The target was a GntR domain protein from Alphaproteobacteria.

Target sequence: MLVQKKTISTQVADAIRQKILIGEYEANFQLRQEHLATEFGVSRIPVREALHQLHSEGFVTLVSHKGAVVTSISLDEILELYELRARIETWLLALAIPRMTEADLALARERAKQHQEQGKTGEYSNQLNWNFHAALYQPSGRKATIELVGRIYQQLERYTRMMVTLTEIQAQSDRDHWQLIDLCEAKDTLRAVGLLEMHIITSGKFLVDRLQELRGS

Starting minibinder sequence: VDLRDLELLFYESRYGRVERDGGDYLVQSMVFFVRRGDDFYLAYRVSVYEYRNGFYRMLRDDLFFFRLR

Backbone model:
Amino acid sequence: MLVQKKTISTQVADAIRQKILIGEYEANFQLRQEHLATEFGVSRIPVREALHQLHSEGFVTLVSHKGAVVTSISLDEILELYELRARIETWLLALAIPRMTEADLALARERAKQHQEQGKTGEYSNQLNWNFHAALYQPSGRKATIELVGRIYQQLERYTRMMVTLTEIQAQSDRDHWQLIDLCEAKDTLRAVGLLEMHIITSGKFLVDRLQELRGS
Amino acid sequence: VDLRDLELLFYESRYGRVERDGGDYLVQSMVFFVRRGDDFYLAYRVSVYEYRNGFYRMLRDDLFFFRLR
Repeated sequence: MLVQKKTISTQVADAIRQKILIGEYEANFQLRQEHLATEFGVSRIPVREALHQLHSEGFVTLVSHKGAVVTSISLDEILELYELRARIETWLLALAIPRMTEADLALARERAKQHQEQGKTGEYSNQLNWNFHAALYQPSGRKATIELVGRIYQQLERYTRMMVTLTEIQAQSDRDHWQLIDLCEAKDTLRAVGLLEMHIITSGKFLVDRLQELRGS
Repeated sequence: VDLRDLELLFYESRYGRVERDGGDYLVQSMVFFVRRGDDFYLAYRVSVYEYRNGFYRMLRDDLFFFRLR
């Protein structure tokens, strides 16, 4: 078995990412290479490399050869994004259900299987979660709206990817997905939108609770 | 009412957390405005979930219809 040692730049990036996630570095906070180098006890080179890595991950915006600005969102903004998802996605689902064909349902089942099978590897991917939800919404025909929601999932990806997901939470998410498919097949729009709303809201509550535990438990 | 023929025109949902008897609960209330053919209904749904450590289980799910015309 090969075990690879983290580079100094990767270790610095991990530390800065953690500080951003716990709120020690707030949105719009200016990160200066010289200050970070002093704080972490390293030269500027691994700091600059760490900031480029964080930029590629969406955590910072590079503003000069000397620093970056934190681009994270607040806990209140995360809750706002989940509320927006709940409102838009339930509307999309309501439009989609009357138009769903057997082929649409088959695609949704395949995407739910892919999401469920990923849980066996122990790595959570918000992209597979989005692939399932997008399959449910495609019959709505609202391509621009679906794209907008997908961008919201991308904004949330960096938080969900960096957090350890309990297998029981993954299993509940998968049960919700299968239940949603059953309701869609039955054309039970009212219960489907209700379940979808609770699925989204409880997911947001879990994420925020986990972030609050990290920031100031 | 046959759920397969309903067109959802509008809905509003509210939810809240209730702590009671050492348990933590989520209550979801939904009002739907729906159409079936030439008929219009208000549908009201109340759901209660037990919520613990990121997990939830539905305890109650009531759905009522009121014909408007």

All structures were computed, and the effects on binding were inferred from those predictions rather than measured.

The first trial changed phenylalanine 32 to tryptophan in the binder's second strand, and predicted binding stayed about the same. Phe32 had rested against target Leu190 and Val193, whereas the larger indole kept only Leu190. Other contacts shifted to no net benefit, and the starting sequence remained the working design.

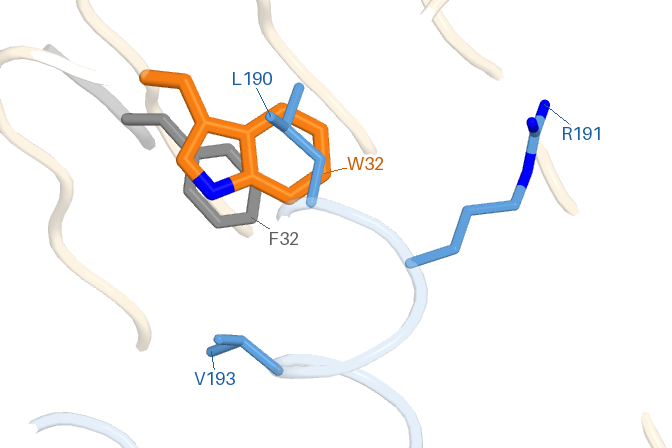
Phenylalanine 32 to tryptophan, with the old side chain in gray, the new one in orange and target Leu190, Arg191 and Val193 in blue. Here and below, any dashes link polar atoms that lie close in one sampled model; only those that persist from model to model count as bonds in the text.

The second trial combined arginine 4 to tyrosine, in a loop, with glutamine 28 to arginine, in the second strand, and predicted binding was far weaker. Arg4 had lain against target Lys187, while Gln28 had touched target Met198 and hydrogen-bonded to Glu197 and the Gly194 backbone. Losing those bonds may have mattered, but the variant could not be placed reliably and neither substitution was tested alone.

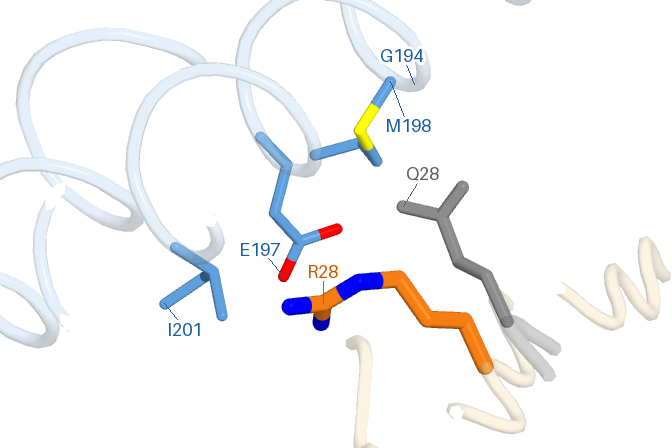
Glutamine 28 to arginine, with target Gly194, Glu197, Met198 and Ile201.

Changing leucine 8 to arginine and arginine 17 to lysine, both in the first strand, made the design less likely to bind, by the model. Leu8 had packed against target Thr189 and Leu190, but Arg8 found no lasting partner. Lys17 still held a positive charge near target Lys205, so the pair seemingly gave up nonpolar packing without relieving a repulsion.

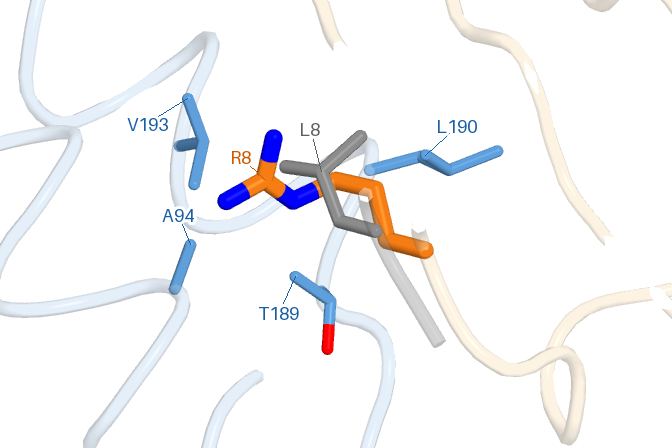
Leucine 8 to arginine, with target Ala94, Thr189, Leu190 and Val193.

Methionine 30 to tryptophan, in the second strand, weakened predicted binding. Met30 had covered target Val193 and Gly194. The indole kept both, reached Thr90 and hydrogen-bonded to Glu197. These added contacts did not explain the decline, although a rigid ring may have fitted against the target helix less easily than flexible methionine.

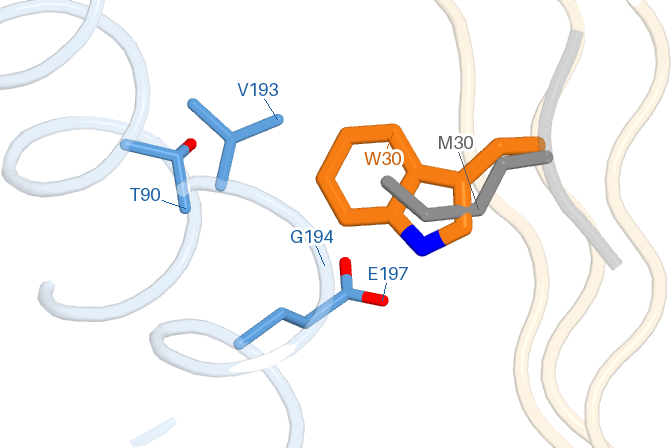
Methionine 30 to tryptophan, with target Thr90, Val193, Gly194 and Glu197.

With alanine 43 to arginine, in the third strand, the model judged binding far less likely. Ala43 had only grazed target Leu190, and no dependable arrangement of the complex emerged for the variant. A long, charged side chain may have lacked room beside that nonpolar residue.

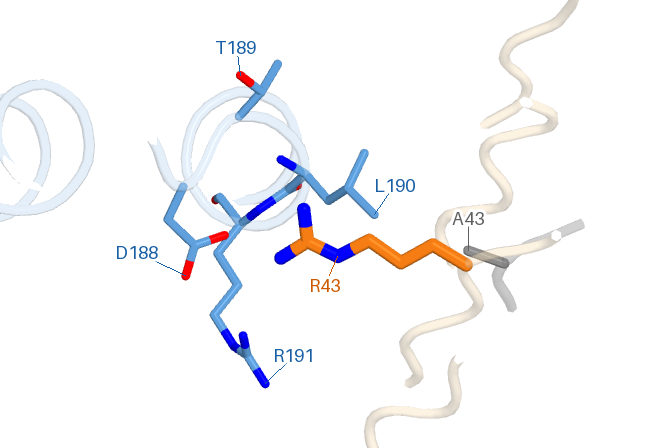
Alanine 43 to arginine, superimposed on the earlier design's pose, with target Asp188, Thr189, Leu190 and Arg191.

The sixth trial changed methionine 30 to histidine, and predicted binding was weaker. His30 hydrogen-bonded to target Glu197 but surrendered the packing against Val193 and Gly194. As with tryptophan, a new hydrogen bond apparently did not compensate for replacing methionine.

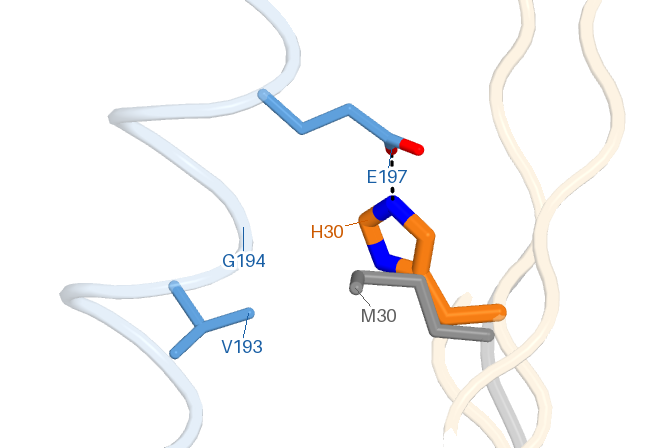
Methionine 30 to histidine, with target Val193, Gly194 and Glu197.

Pairing methionine 30 to leucine with phenylalanine 32 to valine lowered the modelled likelihood of binding. Leu30 scarcely reached target Leu190 and Gly194, and Val32 retained Leu190 but not Val193. Both replacements were nonpolar, which suggested that reach and shape mattered at one or both positions.

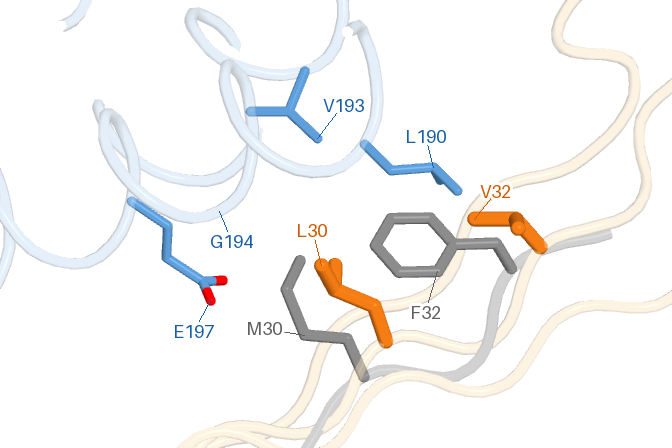
Methionine 30 to leucine and phenylalanine 32 to valine, with target Leu190, Val193, Gly194 and Glu197.

Methionine 30 to lysine, made together with phenylalanine 55 to lysine in the fourth strand, gave far weaker predicted binding. Met30 had packed against target Val193 and Gly194, and Phe55 against target Glu168. Lys55 could in principle have paired with that glutamate, but the binder's placement was too uncertain to read contacts or to separate the two effects.

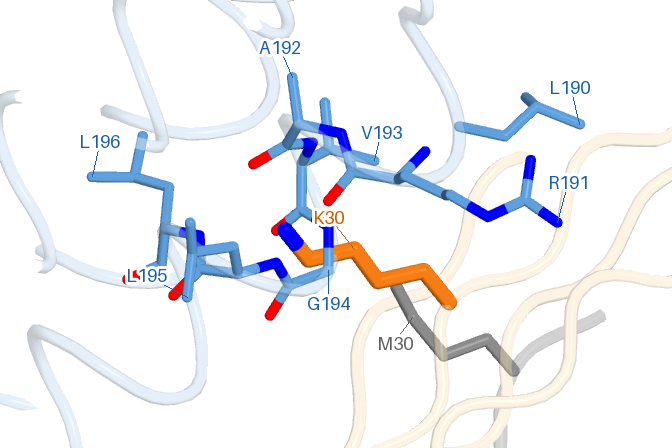
Methionine 30 to lysine, superimposed on the earlier design's pose, with target residues Leu190 through Leu196.

The ninth trial joined tyrosine 15 to tryptophan, in the first strand, with methionine 30 to arginine, and the design was less likely to bind, by the model. Trp15 kept tyrosine's contact with target Ile201 and added Lys205, while Arg30 held target Gly194 but lost Val193. Earlier trials made position 30 a plausible cause, without excluding Trp15.

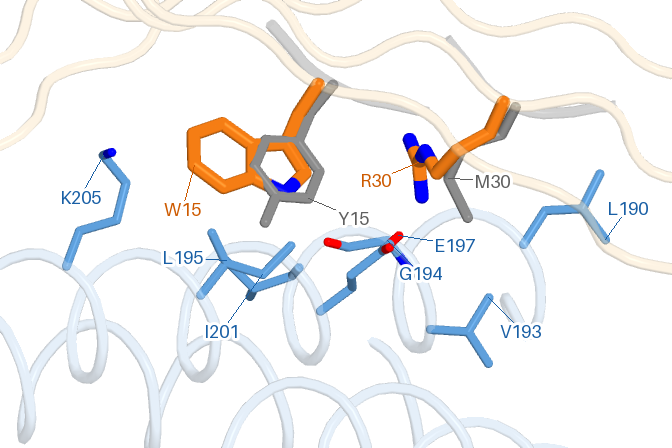
Methionine 30 to arginine and tyrosine 15 to tryptophan, with target residues including Val193, Gly194, Ile201 and Lys205.

Serine 13 to arginine, in the first strand, left predicted binding essentially unchanged. Serine's hydrogen bond to target Glu197 became a salt bridge, but Arg13 also approached the positive charge of target Arg87, and binder Gln28 lost its own bond to Glu197. These effects may have cancelled. The working design was still the starting sequence.

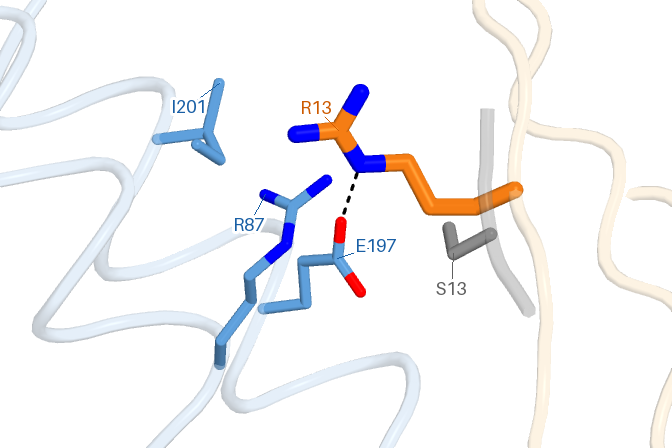
Serine 13 to arginine, with target Arg87, Glu197 and Ile201.

The eleventh trial changed tyrosine 15 to phenylalanine, and predicted binding was far stronger. Tyr15 had packed only against target Ile201, whereas Phe15 also lay against Glu197 and Met198. Without a hydroxyl, which is costly to bury unpaired, the ring probably settled more fully onto the helix. Binder Leu8, Tyr11 and Tyr56 gained contacts with target Ala94, Val193 and Met198, respectively, although binder Gln28 and Met30 lost some packing. This variant became the working design.

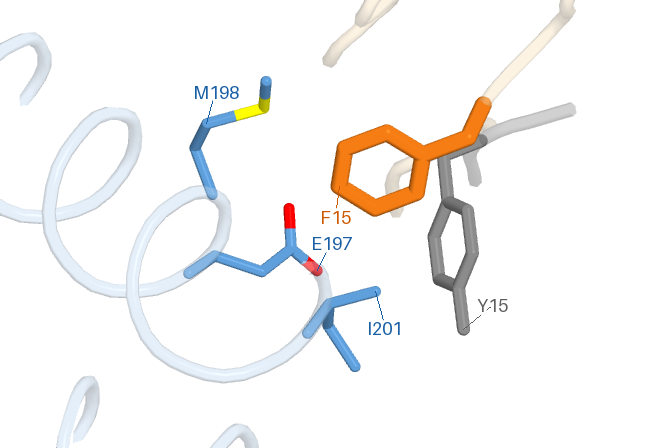
Tyrosine 15 to phenylalanine, with target Glu197, Met198 and Ile201.

Arginine 45 to leucine, in the third strand, and aspartate 62 to arginine, in the fourth, together made binding more likely, by the model. Arg45 had sat near the like charge of target Arg191, and Leu45 packed against that residue instead. Binder Arg17 also no longer lay close to target Lys205. Position 62 had no persistent target contact before or after, so relief of repulsion was a reasonable explanation, though neither substitution was isolated. Both were carried into the working design.

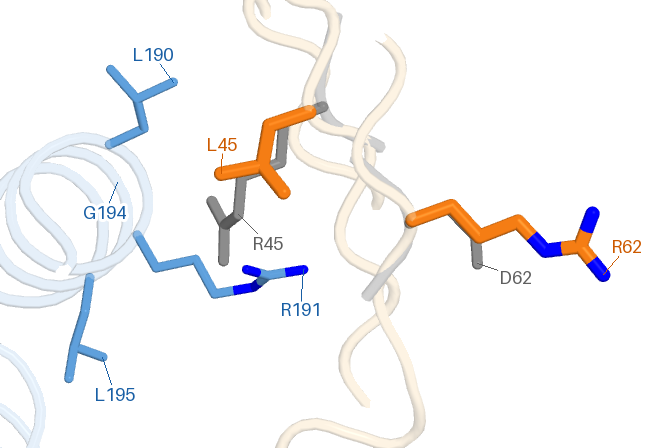
Arginine 45 to leucine and aspartate 62 to arginine, with target Leu190, Arg191, Gly194 and Leu195.

Phenylalanine 32 to tyrosine made little difference to predicted binding. The ring still met target Leu190 and Val193, and a hydrogen bond formed to the Leu190 backbone. That bond may only have repaid the cost of stripping water from the hydroxyl, and the substitution was not kept.

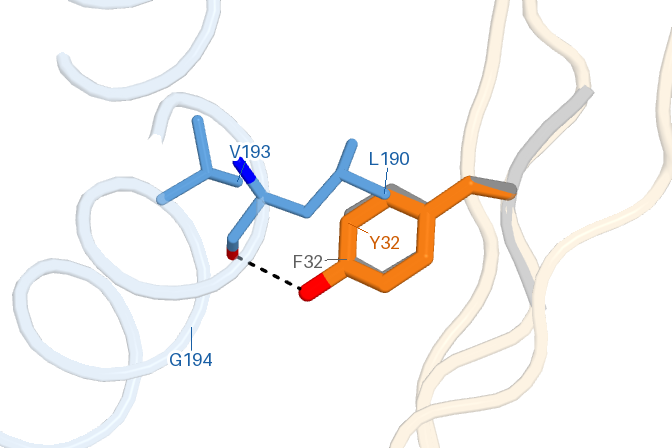
Phenylalanine 32 to tyrosine, with target Leu190, Val193 and Gly194.

After valine 46 to threonine, in the third strand, the design was about as likely to bind, by the model. Neither of these similarly shaped side chains engaged the target consistently, and the working design retained valine.

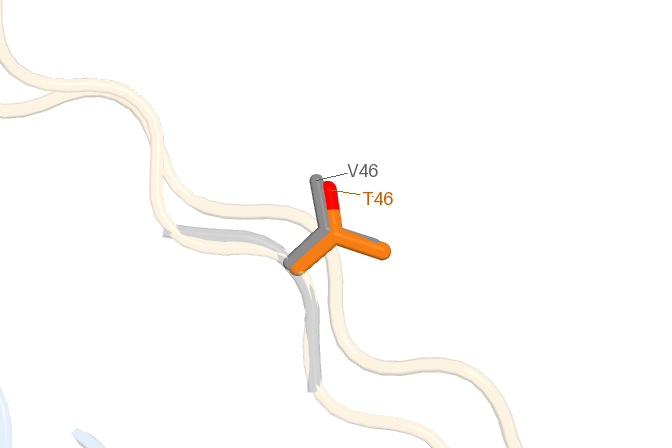
Valine 46 to threonine, with no target residue near enough to be drawn.

The fifteenth trial combined glycine 16 to glutamate, in the first strand, with phenylalanine 32 to tyrosine, and predicted binding held roughly level. Glu16, like the glycine, formed no stable contact with the target. Tyr32 again packed against target Leu190 and Val193 and bonded to the Leu190 backbone, much as it had alone. Neither substitution was adopted.

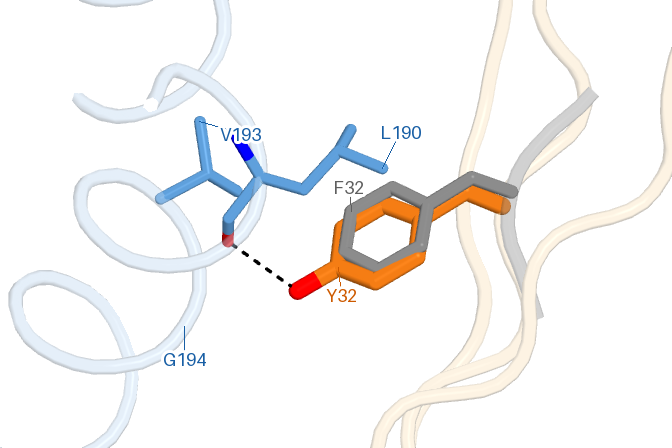
Phenylalanine 32 to tyrosine in the paired variant, with target Leu190, Val193 and Gly194.

The best design overall carried tyrosine 15 to phenylalanine, arginine 45 to leucine and aspartate 62 to arginine. Its predicted binding was far stronger than that of the starting design, and its interface was modelled with confidence.

Final sequence: VDLRDLELLFYESRFGRVERDGGDYLVQSMVFFVRRGDDFYLAYLVSVYEYRNGFYRMLRDRLFFFRLR

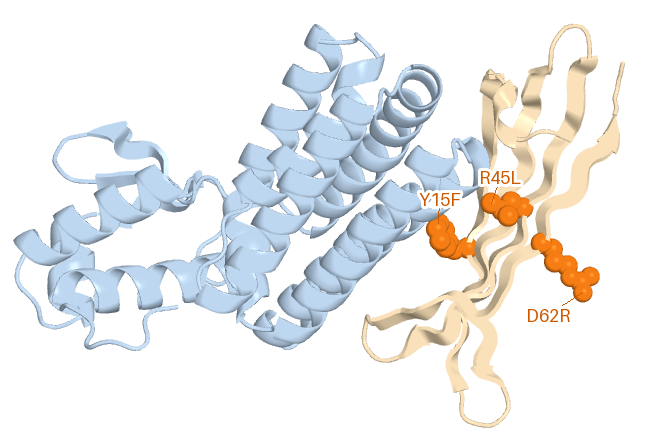
The whole final complex, with the target in pale blue, the binder in pale orange and the side chains that differ from the start as orange spheres.

Taken together, the predictions favored a binder whose strands laid nonpolar side chains along the target helix from Leu190 to Thr202. This meant phenylalanine at binder position 15, against target Glu197, Met198 and Ile201, and methionine at position 30, over target Gly194. Position 32, beside target Leu190, accepted phenylalanine, tyrosine or tryptophan. Leucine at position 45, against target Arg191, was favored in the company of binder Arg62. Polar contacts accompanied this packing, although most were not tested individually: binder Ser13 and Gln28 bonded to target Glu197, binder Tyr11 to target Thr90, binder Asp61 to target Arg191, and binder Tyr56 to target Gln172, Asp176 and Thr202.

The predictions argued against replacing binder Met30 or placing arginine at position 43 and, on the evidence of paired substitutions only, against positive charges at positions 8, 28, 45 and 55. Extra hydrogen bonds or salt bridges brought no computed gain in themselves. What the model appeared to favor was close nonpolar packing that preserved the existing hydrogen bonds and kept positive charge away from target Arg87, Arg191 and Lys205.